# Fitting a minibinder to a molybdopterin synthase sulfur carrier subunit

A tryptophan just past a pair of glycines in the C-terminal tail was the most distinctive residue of this site, which also spanned several strands and a neighbouring loop. The target was the molybdopterin synthase sulfur carrier subunit from Acidobacteriota, and the binder was a helical miniprotein of 87 residues.

Target sequence: MITFQIAGYLTEFTGGRAEIKLDGSAATVAGALNQLWSKHVGLRDRVLTEQGNVRPHVNLFLNNQIVRRDRVLQTEIAGDAEICIMPAVSGGWLDH

Starting binder: MNKELKKVFREVEKKVDSGLSAEQVAKIKKKVAKIIKNLSKKERKELASVLGIPEDAVEIVAAKGEHGGEADALLKFIIWKALKLLQ

Modelled complex:
């Protein structure tokens, strides 16, 4: 079970859903995110650059621990996980 | 949770649906960071426990406030987790 917590304005790209549960598993954060994009296509471009890197204006947390932007996609997942995707700019993380 | 901090989070929750300006958000971050800095060690451990976050995340914010990329990100995360808890 991979649970995504979507913060702020990013819920505009998940149909207003702040919590998304996927029954699958993933070996890495990148693998978990790929499953998320398959269900919520518009969200990917708000989280990743066209080069596939996490945008400077987005923070990712794995099991309530901040994960470095330059390492986050490679970070391994063991078992069930909760991934928080949070806008980093202004008040965008509070809207919703 | 510390009473002063809980009061601030309740006030923020009431305003979030009507929108918060960048200036208001900056004031909230500064106020929360100041309260966290003045918490006892026991109160900081309790905050971490209540929010389900690592104790060192709270200690980083207590030491640095909003200064530095990691501390600022953790401060925002603490506020966001607290608001979810109050919903």
């Amino acid at each position: 079970m991979i649970t995504f917590q979507i913060a702020g304005y990013l819920t505009e790209f998940t149909g207003g859903r702040a919590e998304i549960k996927l029954d699958g598993s993933a070996a890495t954060v990148a693998g978990a995110l790929n499953q998320l994009w398959s269900k919520h296509v518009g969200l990917r471009d708000r989280v990743l650059t066209e080069q596939g890197n996490v945008r400077p204006h987005v923070n990712l947390f794995l099991n309530n621990q901040i994960v470095r932007r330059d390492r986050v996609l490679q970070t391994e997942i063991a078992g069930d996980a909760e991934i928080c995707i949070m806008p980093a700019v202004s008040g965008g993380w509070l809207d919703h | 949770m510390n009473k002063e901090l809980k009061k601030v989070f309740r006030e923020v929750e009431k305003k979030v649906d009507s929108g918060l300006s960048a200036e208001q958000v900056a004031k909230i971050k500064k106020k929360v960071a100041k309260i966290i800095k003045n918490l006892s060690k026991k109160e900081r451990k309790e905050l971490a426990s209540v929010l389900g976050i690592p104790e060192d995340a709270v200690e980083i914010v207590a030491a640095k406030g909003e200064h530095g990329g990691e501390a600022d990100a953790l401060l925002k995360f603490i506020i966001w987790k607290a608001l979810k808890l109050l919903q």

However plausible they look, the structures and binding effects here were all computed, not measured. Each variant added its mutations to the running best binder, which at first was the starting design.

## The target loop around N64

The first variant combined I53D and K81R. Both original residues met the target's N64: I53 rested against it from a binder loop, and K81 hydrogen-bonded to it from helix 5. Predicted affinity decreased sharply. No reliable complex emerged, so there were no new contacts to interpret, and the loss could not be assigned to either mutation.

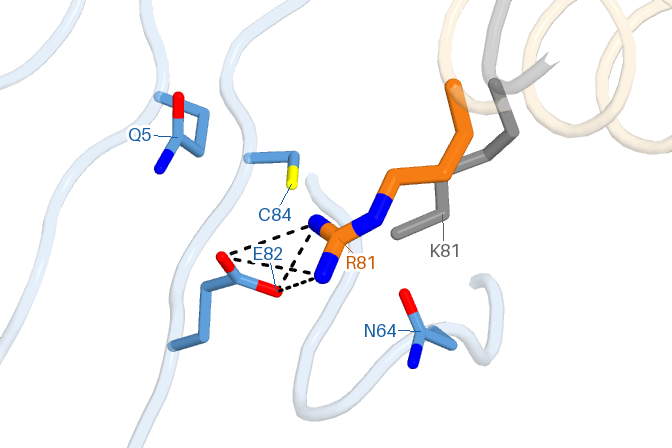
K81R near target Q5, N64, E82 and C84, with the old side chain in gray, the new one in orange and target residues in blue. In every panel, a dashed line is a polar contact in that particular model; the discussion ignores those that don't recur across predictions.

K81L changed only the lysine that hydrogen-bonded to target N64. This variant was predicted to bind much more weakly than the starting design, and its placement was uncertain. A leucine side chain cannot donate a hydrogen bond, which suggested that the polar tip of lysine mattered.

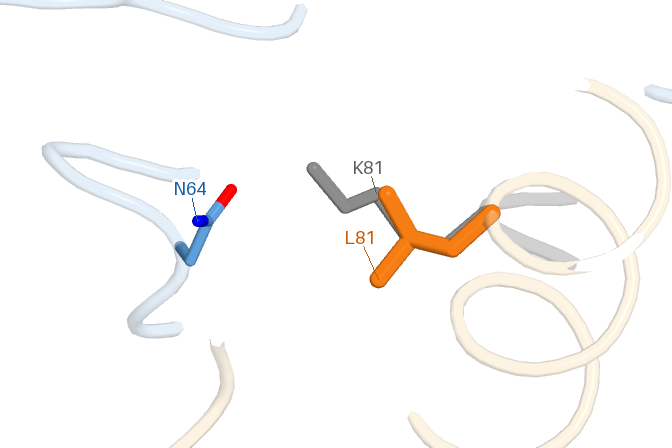
K81L beside target N64, with the variant overlaid on the earlier design's pose.

L74Y replaced a helix 5 leucine that lay against the target's I66. Predicted affinity increased, and the variant became the running best. The tyrosine kept that contact, reached target F61 and hydrogen-bonded to the backbone of I66, while binder P54 gained contact with target N64. Tyrosine probably suited this spot because its ring could cover hydrophobic surface while its hydroxyl met an exposed backbone group.

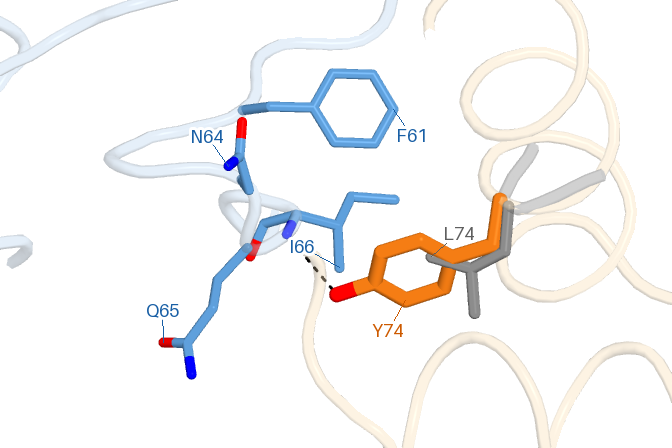
L74Y among target F61, N64, Q65 and I66.

## The tail and the strand surface

K76W and I79Y came together at two positions touching the target's W93, with K76 also hydrogen-bonding to the backbone of target A88. The pair was expected to reduce affinity greatly and was dropped. Y79 still met W93, and W76 spread across target M86, P87, G92, W93 and H96, but the bond to A88 was gone. Broader packing may have been poor compensation for that bond, or two large rings may have displaced the tail; neither mutation was tested alone.

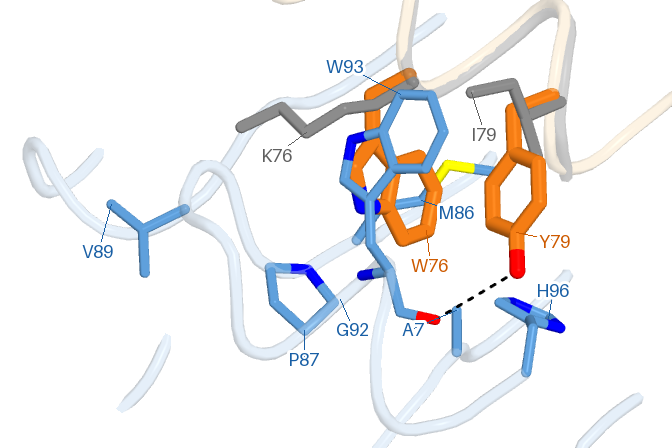
K76W and I79Y with target A7, M86, P87, V89, G92, W93 and H96.

The next variant paired V16Q with F77Y. In helix 1, V16 only grazed target L94, whereas F77 in helix 5 sat on target F61, N64 and C84. Predicted affinity was essentially unchanged, so the running best stayed. Q16 hydrogen-bonded to the L94 backbone, and Y77 added a bond to N64 while retaining the ring's contacts. New hydrogen bonds often just repay the cost of taking polar groups out of water, although opposing effects of the two mutations were also possible.

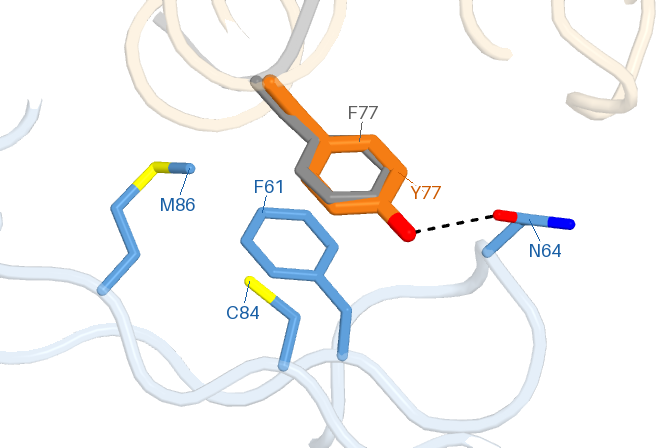
F77Y against target F61, N64, C84 and M86.

A73V enlarged a helix 5 alanine that touched the target's N59. The result was expected to be a weaker binder than the running best. Valine contacted both N59 and target F61, and binder K81 gained a salt bridge to target E82, so the contacts did not explain the decline. One possibility was that a β-branched residue fitted this helical position less comfortably.

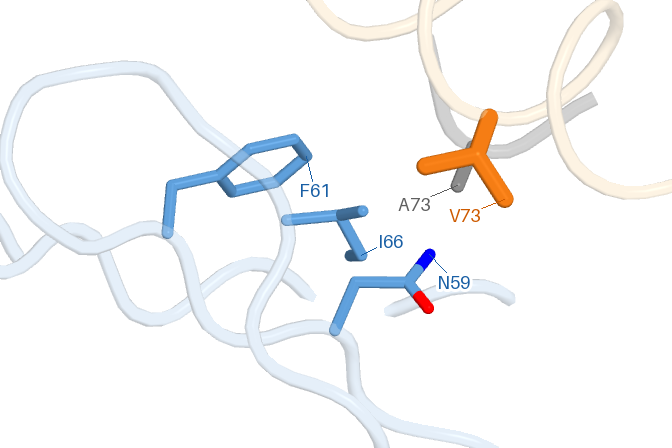
A73V next to target N59, F61 and I66.

W80Y altered a helix 5 tryptophan that spanned target Q5, A7, C84, M86 and W93. The variant was predicted to bind about as tightly as the running best and was not adopted. Tyrosine retained only A7, C84 and M86, suggesting that a single ring covered the useful part of this patch.

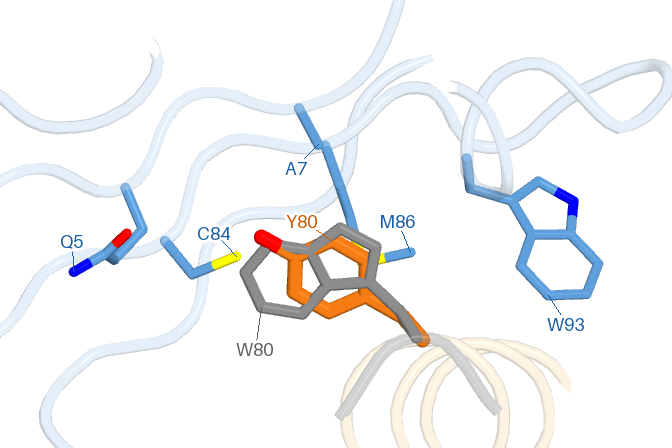
W80Y with target Q5, A7, C84, M86 and W93.

A73E put a glutamate in place of the alanine beside target N59. Predicted affinity decreased. The longer side chain touched N59 and target I66 but formed no salt bridge, so it may have paid for bringing a charge close to a hydrophobic surface.

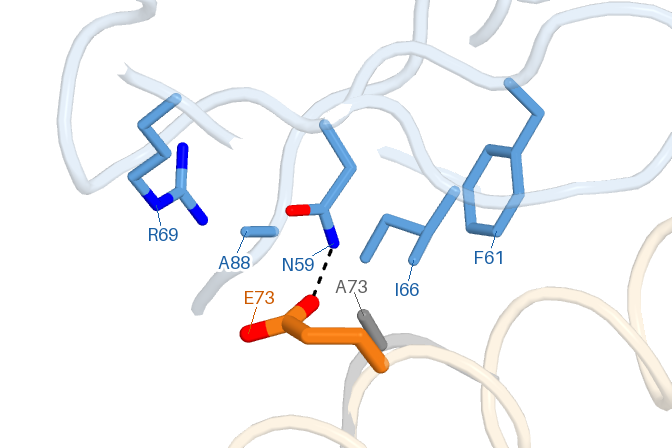
A73E amid target N59, F61, I66, R69 and A88.

F77L was then combined with W80Y, changing the ring on target F61, N64 and C84 along with the one on target Q5, A7, C84, M86 and W93. This variant was predicted to bind more tightly, and both mutations joined L74Y in the running best. L77 held on to F61 and N64, and Y80 to A7, C84 and M86. Binder A73 now touched target F61, and binder K81 formed a salt bridge with target E82. Since W80Y alone had been neutral, the gain likely came from F77L or from the combination, perhaps because smaller side chains let the helix settle differently.

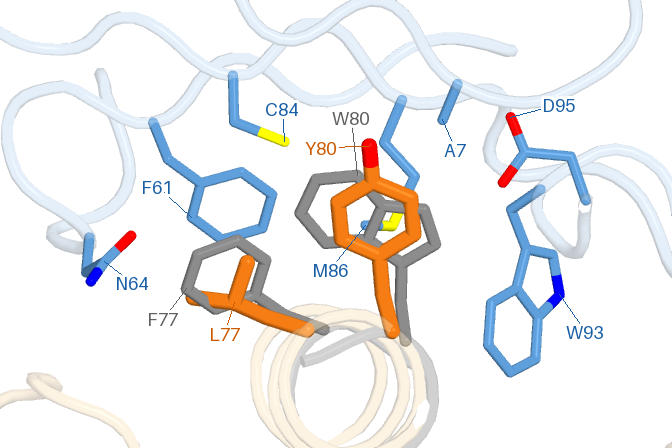
F77L and W80Y with target A7, F61, N64, C84, M86, W93 and D95.

## The patch formed by target F61, N64 and E82

K81N shortened the lysine that now engaged both N64 and E82 of the target. A large decrease in predicted affinity followed, with no dependable binding geometry. Polarity alone was apparently insufficient, as asparagine lacks both the reach and the positive charge of lysine.

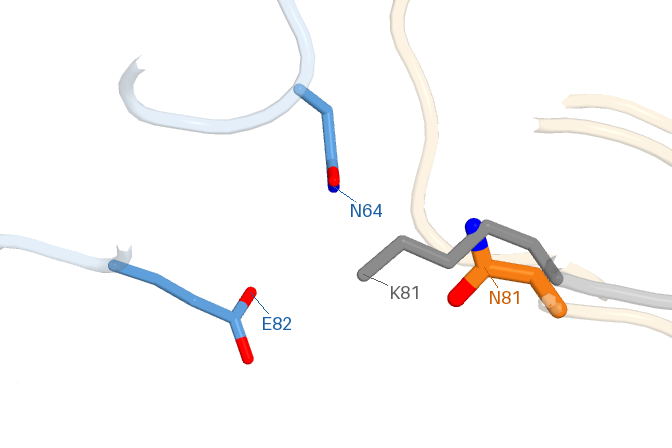
K81N near target N64 and E82.

I53G removed the loop side chain that leaned on target N64. The mutation was expected to reduce affinity. Glycine scarcely reached N64, and a new hydrogen bond from binder D56 to target Q65 did not make up the difference. Lost packing and a more flexible loop were both plausible causes.

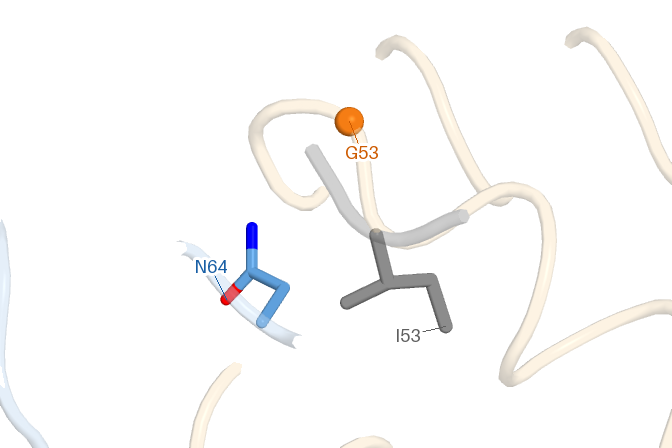
I53G beside target N64.

L77S exchanged the leucine on target F61 and N64 for a small polar residue. The variant was expected to be a far weaker binder, and it could not be placed on the target with confidence. Phenylalanine, tyrosine and leucine had all been accommodated here, so the position seemed to need substantial nonpolar bulk, aromatic or otherwise.

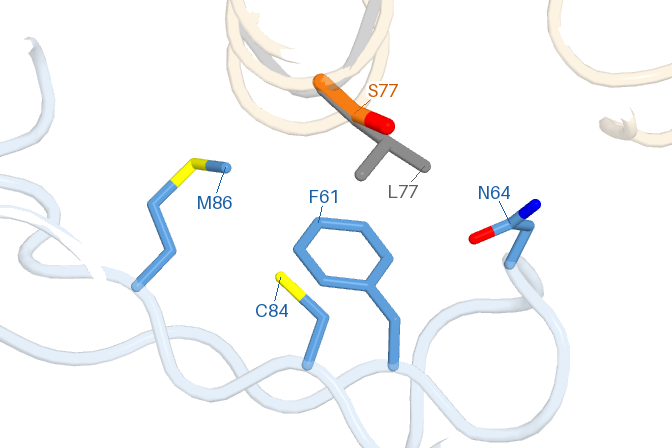
L77S superimposed on the earlier design's pose, with target F61, N64, C84 and M86.

A73P changed the alanine that by this stage rested on target F61. Predicted affinity decreased steeply. Proline still touched F61, so the contacts offered no explanation. Its constrained backbone and missing amide hydrogen may have disturbed helix 5, which carried much of the interface.

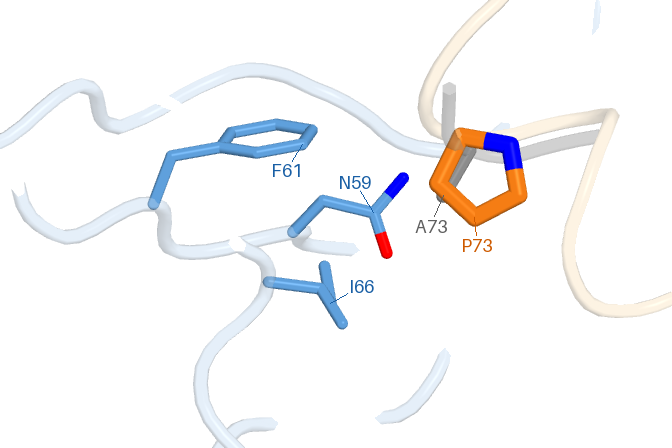
A73P with target N59, F61 and I66.

A73F placed an aromatic ring at the same point of contact with target F61. This design was predicted to bind far more weakly than the running best and gave no trustworthy complex. Taken with valine, glutamate and proline, the result suggested a close approach between helix and target that left little room for more than a methyl group.

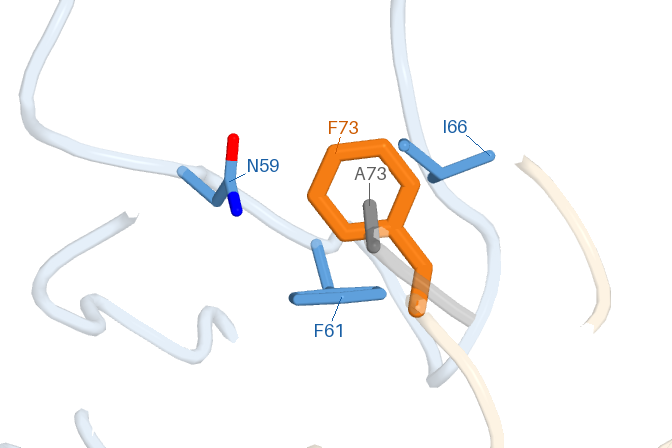
A73F alongside target N59, F61 and I66.

K81G and K84Y were made together in helix 5. K81 bonded to target N64 and E82, while K84 made only glancing contact with target A18. The pair was expected to reduce affinity severely, and the binding mode was unresolved. Losing K81 was a likely cause given the single mutations there, but a contribution from K84Y could not be excluded.

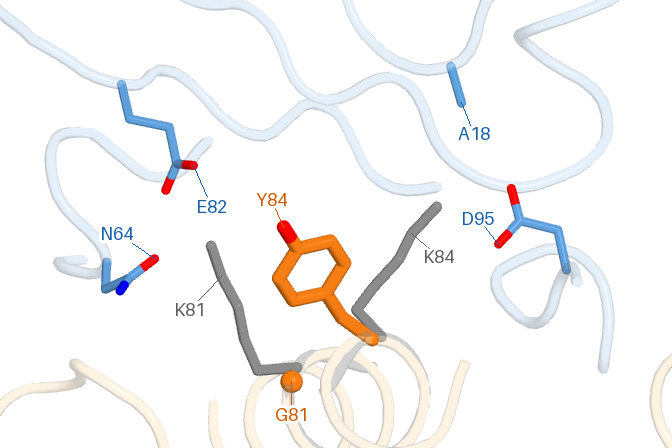
K81G and K84Y overlaid on the earlier design's pose, with target A18, N64, E82 and D95.

P54W replaced a binder loop proline that lay against target N64. The variant was predicted to bind more weakly. Tryptophan contacted target N64 and Q65 and hydrogen-bonded to the backbone of target N63, none of which accounted for the loss. Proline may have been more useful for holding the loop in shape.

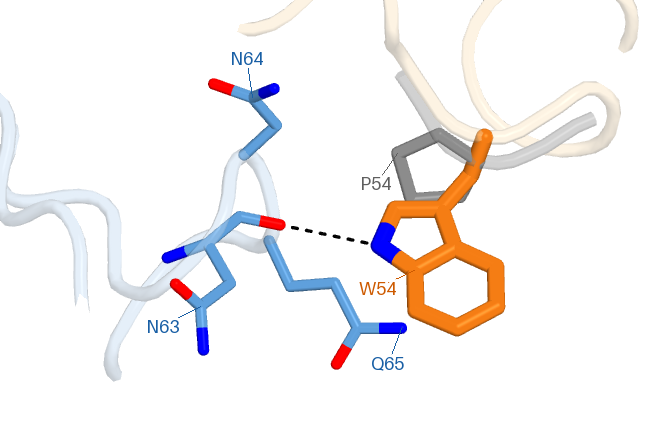
P54W by target N63, N64 and Q65.

## Binder helix 2 and the target's tail

V25A trimmed a helix 2 valine that touched G91, W93 and L94 in the target's tail. It was expected to enhance affinity and was carried into the running best. Alanine contacted target L94 and D95, and the surrounding interactions rearranged. Binder K29 and K76 stopped packing against target W93, K29 hydrogen-bonded to the backbone of target S90, and binder I79 and Y80 reached target L94 and Q5, respectively. The smaller residue probably allowed the tail to lie in a more favourable position.

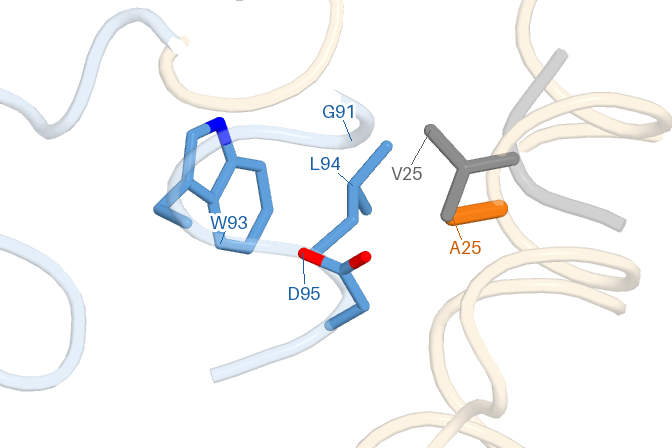
V25A with target G91, W93, L94 and D95.

K29E and K76M changed two lysines along that tail. K29 bonded to the backbone of target S90, while K76 bonded to the backbones of target A88 and S90, touched G92 and shared a backbone hydrogen bond with W93. Predicted affinity hardly moved, and the pair was not kept. E29 hydrogen-bonded to target S90, W93 and the G91 backbone, and M76 lay against target M86 and W93. Binder V12, V16 and L20 gained tail contacts as I79 lost target L94. The tail seemed able to trade one set of interactions for another of similar value.

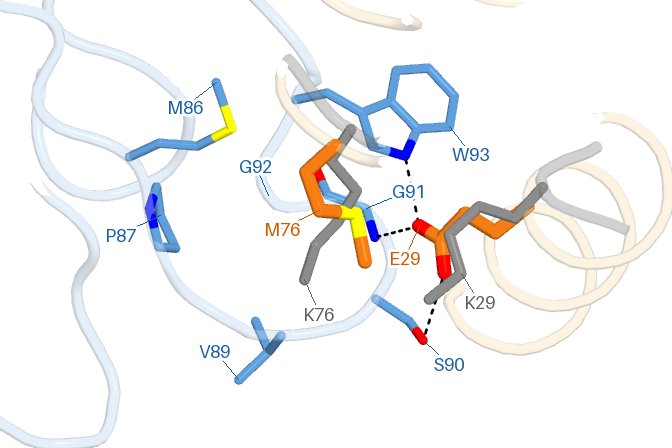
K29E and K76M with target M86, P87, V89, S90, G91, G92 and W93.

## The interface as a whole

The best design overall carried V25A, L74Y, F77L and W80Y. Its interface was modelled with confidence, and it was predicted to bind much more tightly than the starting design.

Final binder: MNKELKKVFREVEKKVDSGLSAEQAAKIKKKVAKIIKNLSKKERKELASVLGIPEDAVEIVAAKGEHGGEADAYLKLIIYKALKLLQ

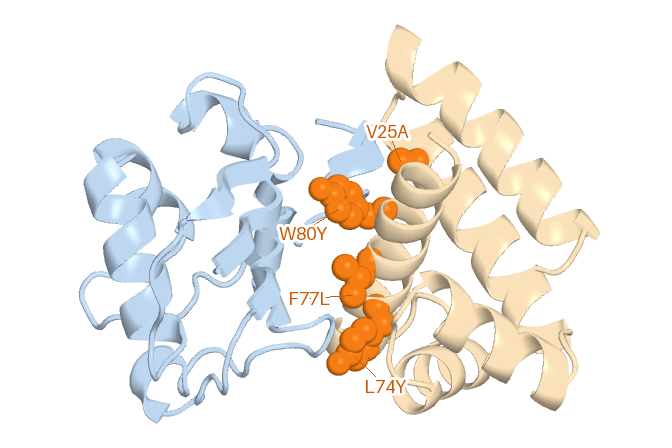
The whole final complex, with the target in pale blue, the binder in pale orange and the side chains that differ from the start as orange spheres.

The predictions favoured a binder whose helix 5 carried the interface across the target's strands and N64 loop. On that helix they preferred a small alanine at 73, a tyrosine at 74 to cover target F61 and I66 and bond to the backbone, and a hydrophobic residue such as leucine at 77. Tyrosine was enough at 80. At 81 they favoured lysine, long and positively charged, facing target N64 and E82; even arginine, tried only alongside I53D, gave no sign of being a substitute.

Around that helix, the predictions favoured keeping binder I53 and P54 against target N64, with alanine at 25 beside the tail. Binder K29 and K76 held the tail's backbone and I79 met its W93 and L94, although glutamate at 29 with methionine at 76 did about as well. The changes to avoid, by predicted affinity, were replacing K81, putting a larger residue or proline at 73, making 77 small and polar, introducing glycine at 53 or tryptophan at 54, and placing large aromatics at 76 and 79 together. Extra contacts alone were a poor guide, since several variants gained them and were still expected to be weaker binders.